Scientist: The target is a four-helix bundle protein from Bacteroidales: MNNAIDLAFLTVKVATLKDEKAKMIVEGASLAYNIAQVTRFRSMIVELSQICNYIVYKARITGECTQGEYDLALECQRQIEECNKQIAKHETMTMVDGISLLIDMLGNLNKK

The starting binder is a nanobody, numbered sequentially: EVQLVESGGGLVQAGGSLRLSCVASGIIVSLQDMAWYRQPPGNERDWVATISNLVTLYADSVKGRFTVSRDNAKNTLYLQMNSLEPEDTATYYCWDFQTQIWGQGTLVTVSS

Backbone model:
Amino acid sequence: MNNAIDLAFLTVKVATLKDEKAKMIVEGASLAYNIAQVTRFRSMIVELSQICNYIVYKARITGECTQGEYDLALECQRQIEECNKQIAKHETMTMVDGISLLIDMLGNLNKK
Amino acid sequence: EVQLVESGGGLVQAGGSLRLSCVASGIIVSLQDMAWYRQPPGNERDWVATISNLVTLYADSVKGRFTVSRDNAKNTLYLQMNSLEPEDTATYYCWDFQTQIWGQGTLVTVSS
Repeated sequence: MNNAIDLAFLTVKVATLKDEKAKMIVEGASLAYNIAQVTRFRSMIVELSQICNYIVYKARITGECTQGEYDLALECQRQIEECNKQIAKHETMTMVDGISLLIDMLGNLNKK
Repeated sequence: EVQLVESGGGLVQAGGSLRLSCVASGIIVSLQDMAWYRQPPGNERDWVATISNLVTLYADSVKGRFTVSRDNAKNTLYLQMNSLEPEDTATYYCWDFQTQIWGQGTLVTVSS
């Protein structure tokens, strides 16, 4: 299950944690979540592309494309654009989580 | 032999609800990319909704009112239609992208 509420809750939990070990565990879970979201949206793009391929294949064989088929293809395109926006968002959060983990590791080393 | 049989159509007042069924044989519905189309009287066939493994798509005219789903145990594709309007009057068809097969259709009439 993915949603912005779950991610926001994890982010707030990290901000309130006093235990450095617990903080890094939550950061790792956030990283895994964002990677999973990228994979999910990429798989959705594959399915949307397959739907478009069926429409193109039928049009090639029949020489025709109905308005309904064209409307579906346009909706696939719009959804692919939305998937790409979500991928960019989650890839950014993956980098943020990765940097946070590195900063926490450096902080541990610096305390000497 | 692949066969798609639609049912659940009928006469309903504006604002009402209907659930259409498309019972399949010769294919496994949950493994297919499938769609609902509709043909209003005197017009060409319009796209309504599409469902695949990860993706569910709706035409703008039905978003928020119609829901496509499937029941693996019954090998059936559904279209739940809420808040029906007279412009939803049409013969509704089930479509399978992989086999390129249409059902025979079920008539929905929405009276004002």

Colleague: All structures and effects here come from a prediction model, with nothing measured in a lab.

Scientist: The first mutant has tryptophan in place of the binder's Phe97, in CDR3, which rests against target Tyr54 and Leu72. Is complex formation favoured or disfavoured?

Colleague: Strongly disfavoured, in the prediction. No reliable pose emerges, perhaps because the larger ring fits poorly there.

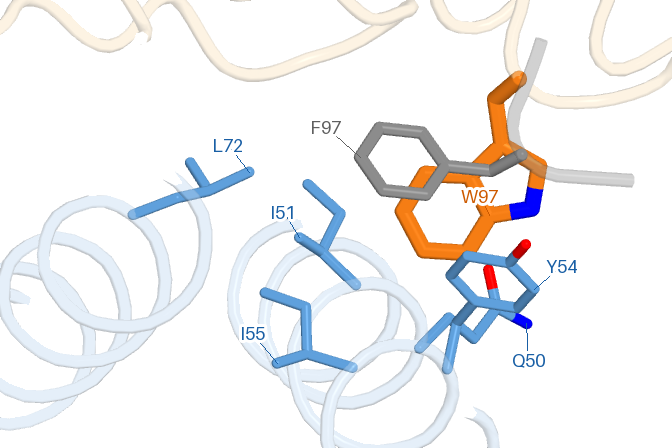
Tryptophan in place of Phe97 near target Tyr54 and Leu72, with the old side chain gray, the new orange and target residues blue. Each close-up shows one of several predicted models, with close polar atoms joined by dashes; the text follows the consensus of the predictions, so the two can differ.

Scientist: In CDR2, glycine replaces Ser52, which hydrogen-bonds to target Glu47, and tyrosine replaces Leu54, which lies against target Ser43, Met44 and Glu47. The predicted binding consequence?

Colleague: Improvement. This becomes the parent sequence. Gly52 only grazes Glu47, while the binder's new Tyr54 keeps leucine's contacts, including a backbone hydrogen bond to Glu47. The ring may cover that helix better, but neither edit can be credited alone.

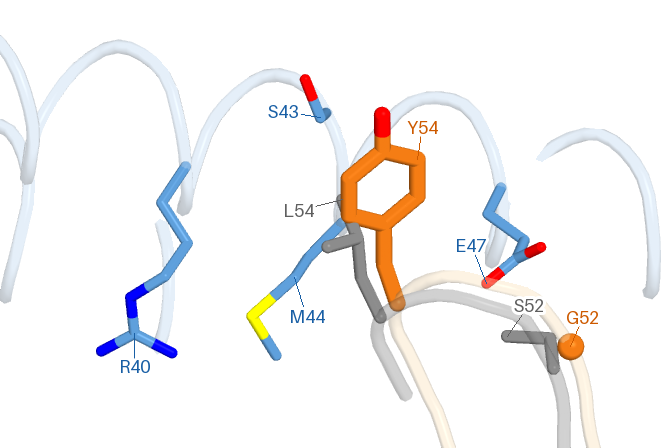
Tyrosine in place of Leu54 and glycine in place of Ser52, near target Ser43, Met44 and Glu47.

Scientist: Should I expect a boost from restoring serine at Gly52, with valine in place of Phe97, whose ring now meets target Ile51, Tyr54 and Leu72?

Colleague: No, expect a steep decline, with no dependable pose. Valine may underfill that hydrophobic patch, though serine could contribute.

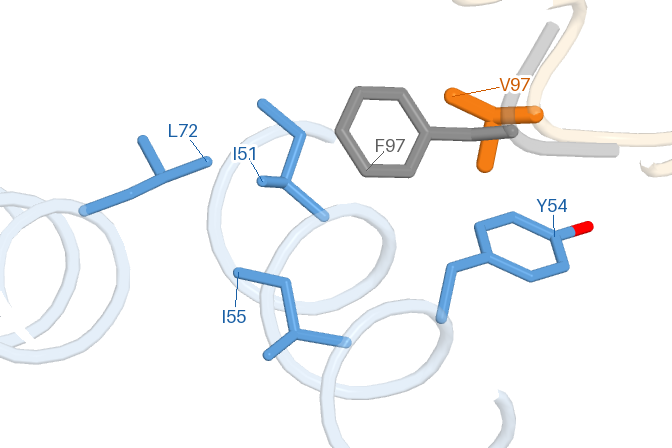
Valine in place of Phe97, near target Ile51, Tyr54 and Leu72.

Scientist: Binder Val55 touches target Met44, Glu47 and Leu48. Is phenylalanine in its place an upgrade or a downgrade?

Colleague: A large predicted downgrade. The ring reaches the same residues, but this position's backbone hydrogen bond to Glu47 disappears, as does binder Tyr54's packing there. The bulk probably displaces the loop.

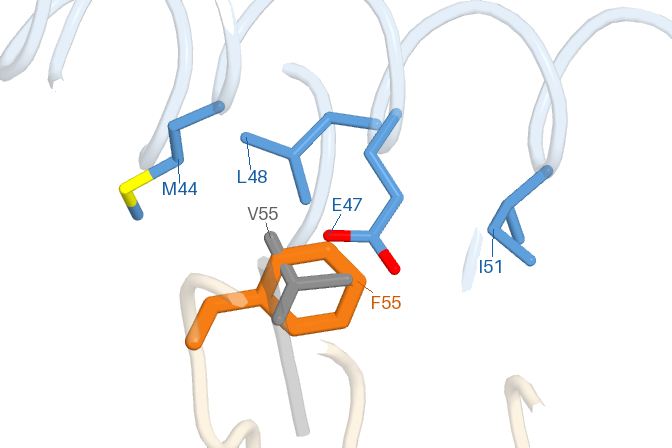
Phenylalanine in place of Val55, near target Met44, Glu47 and Leu48.

Scientist: Binder Asn53 makes a backbone hydrogen bond to target Glu47. Does glutamine in its place give the target a stronger partner?

Colleague: No, an equivalent one by prediction. The bond survives, presumably because it doesn't need the side chain.

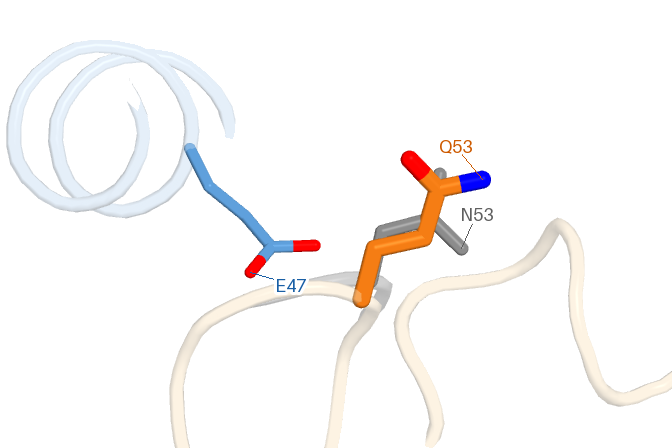
Glutamine in place of Asn53, near target Glu47.

Scientist: Take serine in place of binder Thr50, which brushes target Ile51 and Leu72, and arginine in place of Leu57, which contacts target Leu48, Glu75 and Gln79. Does this mutant hold on more tightly?

Colleague: Seemingly not; its predicted grip loosens sharply, leaving no credible pose. Both edits sacrifice nonpolar contact surface, so either could be responsible.

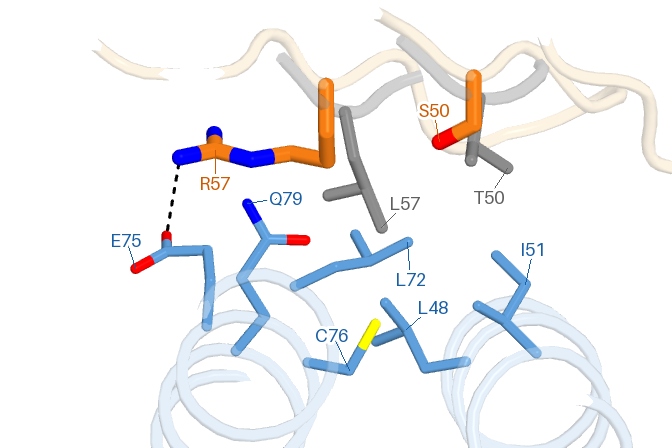
Arginine in place of Leu57 and serine in place of Thr50, near target Leu48, Ile51 and Leu72.

Scientist: Is the complex favoured by lysine in place of Gly52, which hardly reaches target Glu47?

Colleague: Formation is predicted to be about unaffected, so glycine stays. Lysine gains a salt bridge to Glu47, a hydrogen bond to target Gln50 and packing on target Ile51. Binder Asp33 shifts away from Glu47 and Ile51, so gains and losses may cancel.

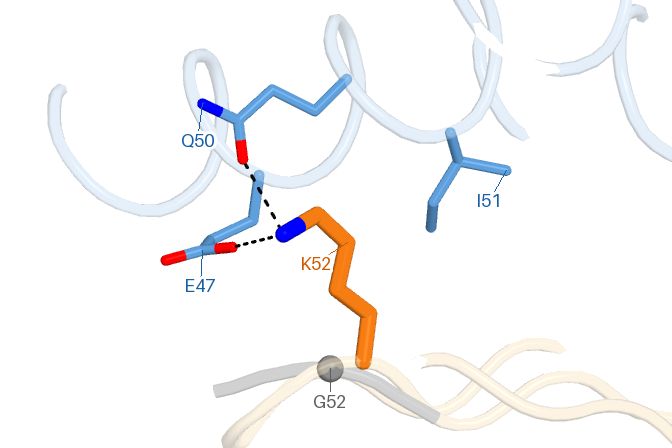
Lysine in place of Gly52, near target Glu47, Gln50 and Ile51.

Scientist: And tyrosine in place of that same Gly52? A verdict on binding.

Colleague: Decline. The predicted drop is large, and no trustworthy pose remains. A rigid ring may not fit where flexible lysine can.

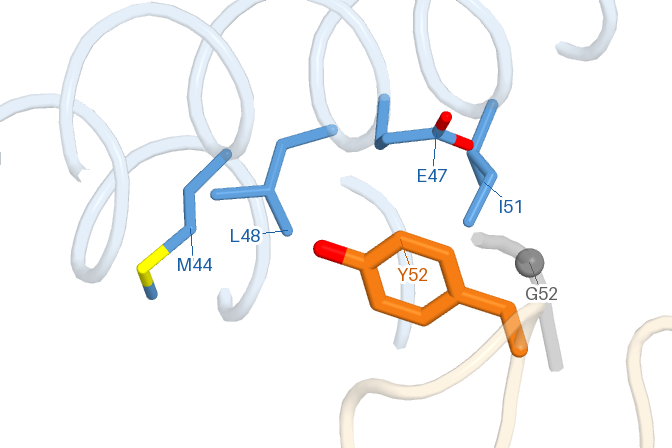
Tyrosine in place of Gly52, near target Met44, Glu47 and Ile51.

Scientist: Should arginine in place of Leu57, on its own, boost binding? Leucine's target contacts include acidic Glu75.

Colleague: No, expect a severe decline, again without a convincing pose. This edit could explain the earlier pair's drop by itself. Hydrophobic packing against target Leu48 probably matters more than an opposite charge near Glu75.

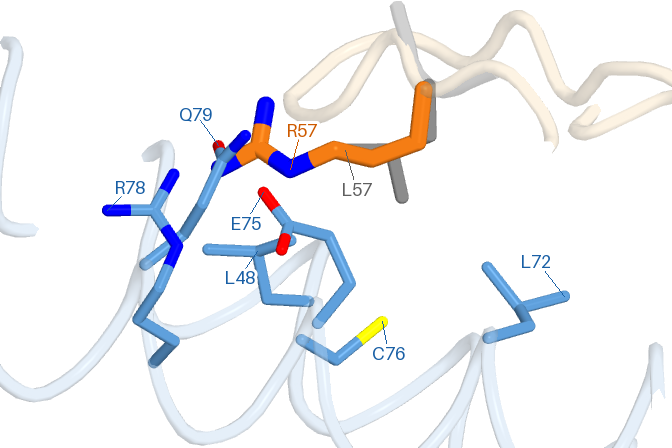
Arginine in place of Leu57, laid onto the parent's pose near target Leu48, Glu75 and Gln79.

Scientist: Binder Ile28, in CDR1, has no steady target contact. Is threonine in its place an upgrade or a downgrade?

Colleague: Neither; a sideways move in the model. Threonine makes no lasting contact either, which likely explains it.

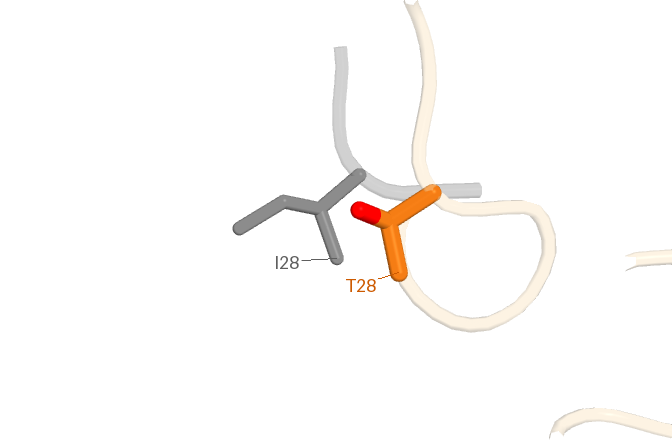
Threonine in place of Ile28, with no target residue close enough to draw.

Scientist: Does the target get a stronger partner with alanine in place of Val55, beside its Met44 and Leu48, plus histidine in place of Phe97, beside its Ile51, Tyr54 and Leu72?

Colleague: No, a much weaker one is predicted, with no settled pose. Both edits reduce hydrophobic surface, and their effects can't be separated.

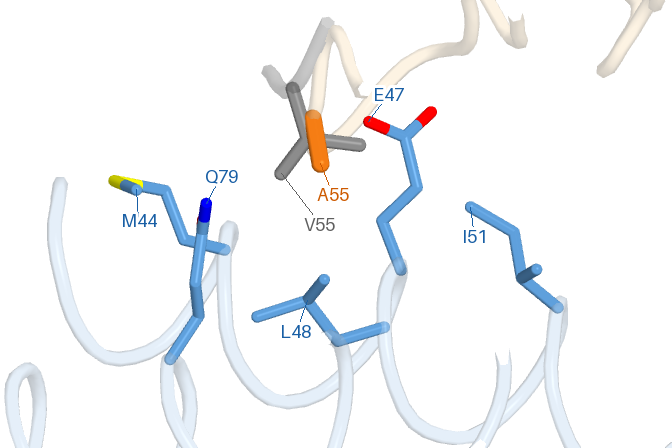
Alanine in place of Val55, laid onto the parent's pose near target Met44, Glu47 and Leu48.

Scientist: With alanine in place of Leu57, against target Leu48, Glu75 and Gln79, does the binder hold tighter?

Colleague: Seemingly not; the modelled grip is far looser and the pose uncertain. Together with arginine, this suggests the site needs a sizeable nonpolar side chain.

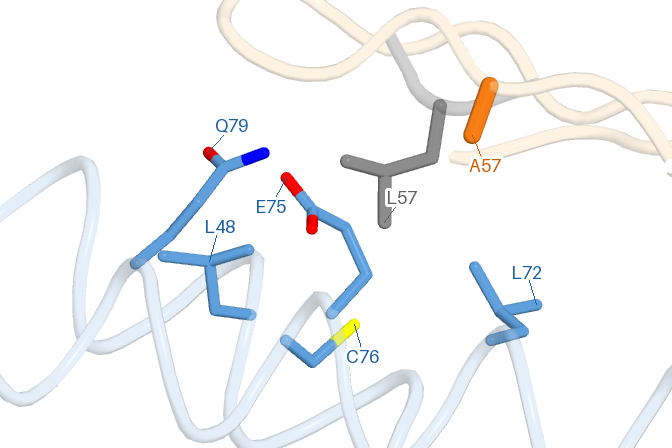
Alanine in place of Leu57, near target Leu48, Glu75 and Gln79.

Scientist: Binder Gln100, in CDR3, skims target Tyr54 and Lys58. Does phenylalanine in its place favour or disfavour the complex?

Colleague: Neither, by prediction. The ring settles against target Tyr57 and Lys58, but those contacts apparently add little.

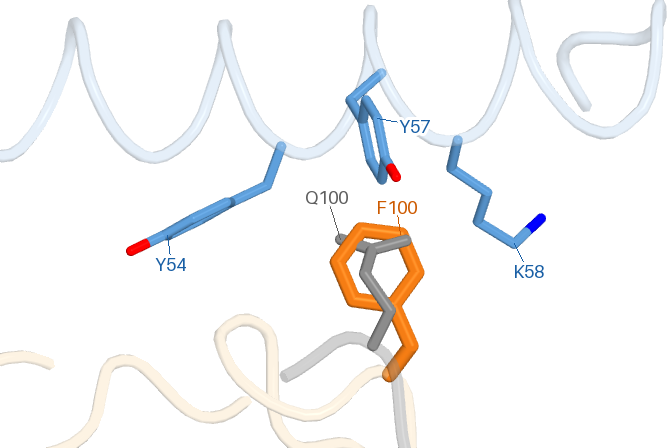
Phenylalanine in place of Gln100, near target Tyr54, Tyr57 and Lys58.

Scientist: Asparagine replaces binder Leu31, which lacks steady target contact, and alanine replaces Gly52, at the fringe of target Glu47. What happens to predicted binding?

Colleague: Decline. Neither residue gains a contact, binder Asp33 stops packing on Glu47, and binder Gln98 gains a hydrogen bond to target Tyr54. These shifts don't explain the drop or single out an edit.

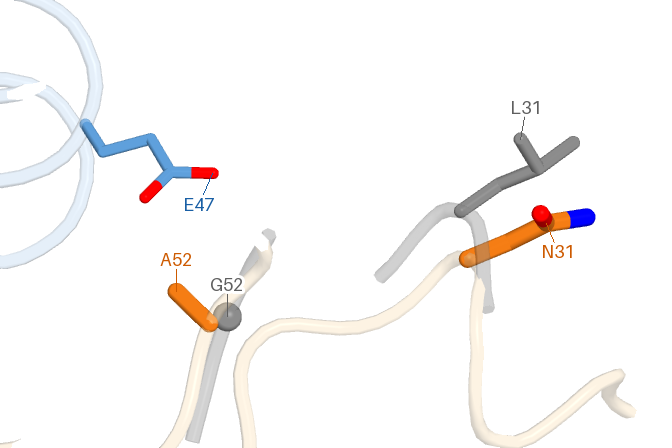
Alanine in place of Gly52 and asparagine in place of Leu31, with target Glu47.

Scientist: Should I expect a boost from arginine in place of Phe97, amid target Ile51, Tyr54 and Leu72?

Colleague: No, expect a major decline. Arginine hydrogen-bonds to target Gln50 but gives up all three packing contacts. One polar bond is probably poor compensation for a well-fitted ring.

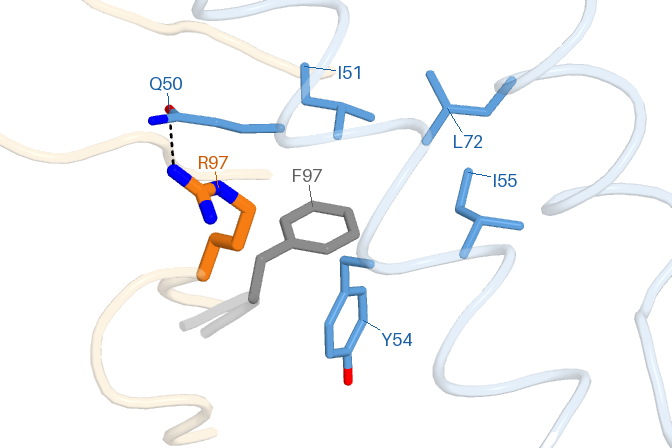
Arginine in place of Phe97, near target Gln50, Ile51, Tyr54 and Leu72.

Scientist: What about arginine in place of Gly52, just within reach of target Glu47: upgrade or downgrade?

Colleague: A big computed downgrade, with no clear pose. Since lysine is tolerated, charge alone can't explain it; arginine's broad, flat tip may be harder to accommodate.

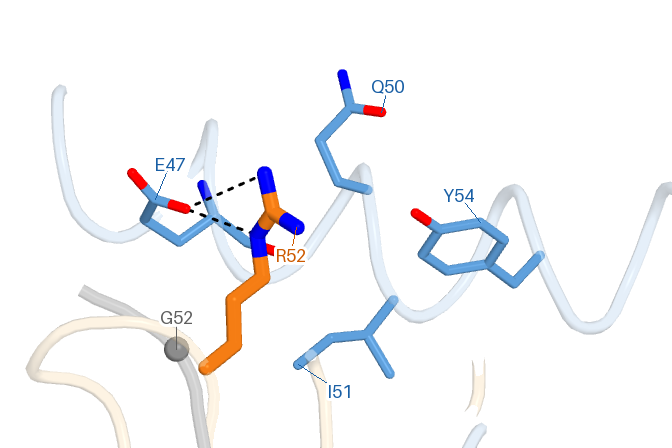
Arginine in place of Gly52, near target Glu47, Gln50 and Ile51.

Scientist: Binder Asp33, in CDR1, sits against target Ile51 and the similarly charged Glu47. Does glutamine in its place make a stronger partner?

Colleague: Yes, a stronger one is predicted, and it becomes the parent sequence. Glutamine keeps both contacts and hydrogen-bonds to Glu47, likely turning a repulsion into an attraction.

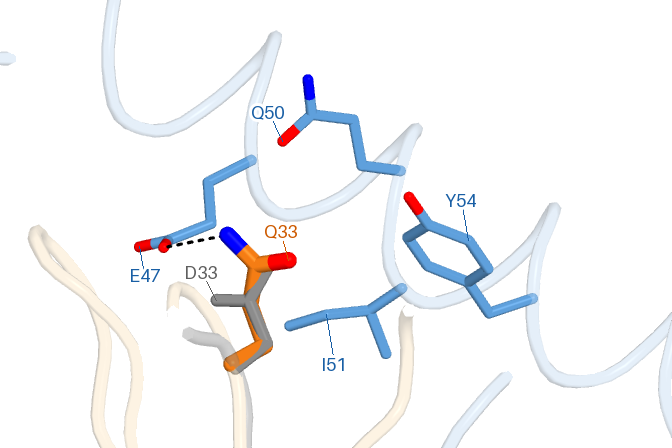
Glutamine in place of Asp33, near target Glu47 and Ile51.

Scientist: In this parent, Leu57 touches target Leu72, and Phe97 touches target Ile51, Tyr54 and Ile55. Is the hold tighter with isoleucine in place of Leu57 and tryptophan in place of Phe97?

Colleague: Seemingly not; the predicted grip slackens greatly. Ile57 meets target Glu75 and Gln79 instead, Trp97 misses Ile55, and binder Gln33 loses its bond to Glu47. Tryptophan's earlier result makes it a suspect, but isoleucine isn't tested alone.

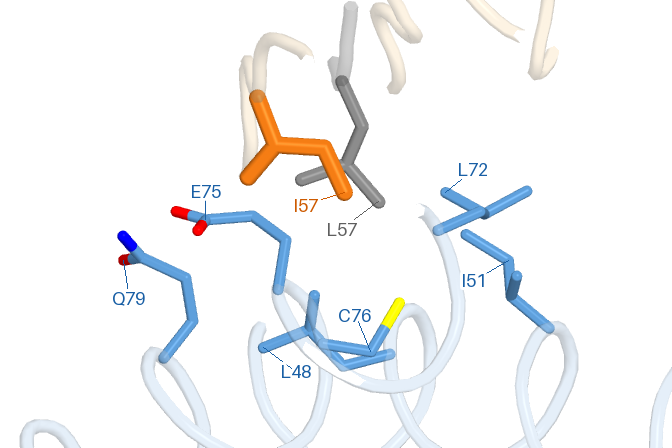
Isoleucine in place of Leu57, near target Leu72, Glu75 and Gln79.

Scientist: Which design comes out best?

Colleague: The one carrying Gln33, Gly52 and Tyr54. It is predicted to bind far better than the start, though confidence in its interface is moderate: EVQLVESGGGLVQAGGSLRLSCVASGIIVSLQQMAWYRQPPGNERDWVATIGNYVTLYADSVKGRFTVSRDNAKNTLYLQMNSLEPEDTATYYCWDFQTQIWGQGTLVTVSS

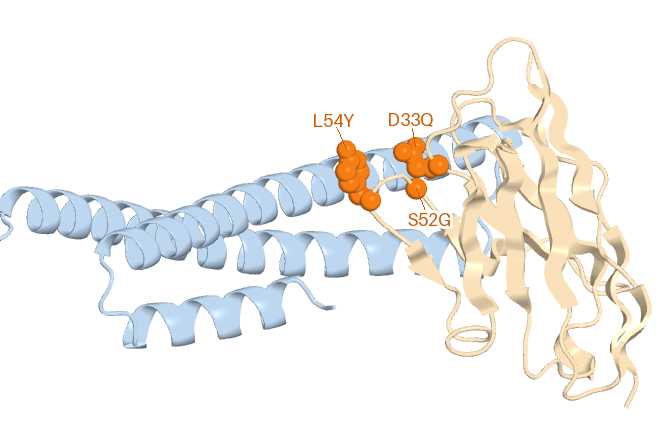
The final complex, with the target pale blue, the binder pale orange and changed side chains as orange spheres.

Scientist: So what does this target want from a binder?

Colleague: The predictions favour surrounding target Glu47 with hydrogen bonds, from neutral glutamine at binder position 33 and the backbone of positions 53 to 55. They also favour closely fitted packing: binder Tyr54 over target Ser43 and Met44, compact Val55 against Met44 and Leu48, Leu57 against Leu72, and Phe97 against Ile51, Tyr54 and Ile55.

On the binder, glycine suits position 52 and lysine is tolerated, while the edits at 28, 53 and 100 change little. The predictions argue against an acid at 33, tyrosine or arginine at 52, phenylalanine at 55, alanine or arginine at 57, and tryptophan or arginine at 97.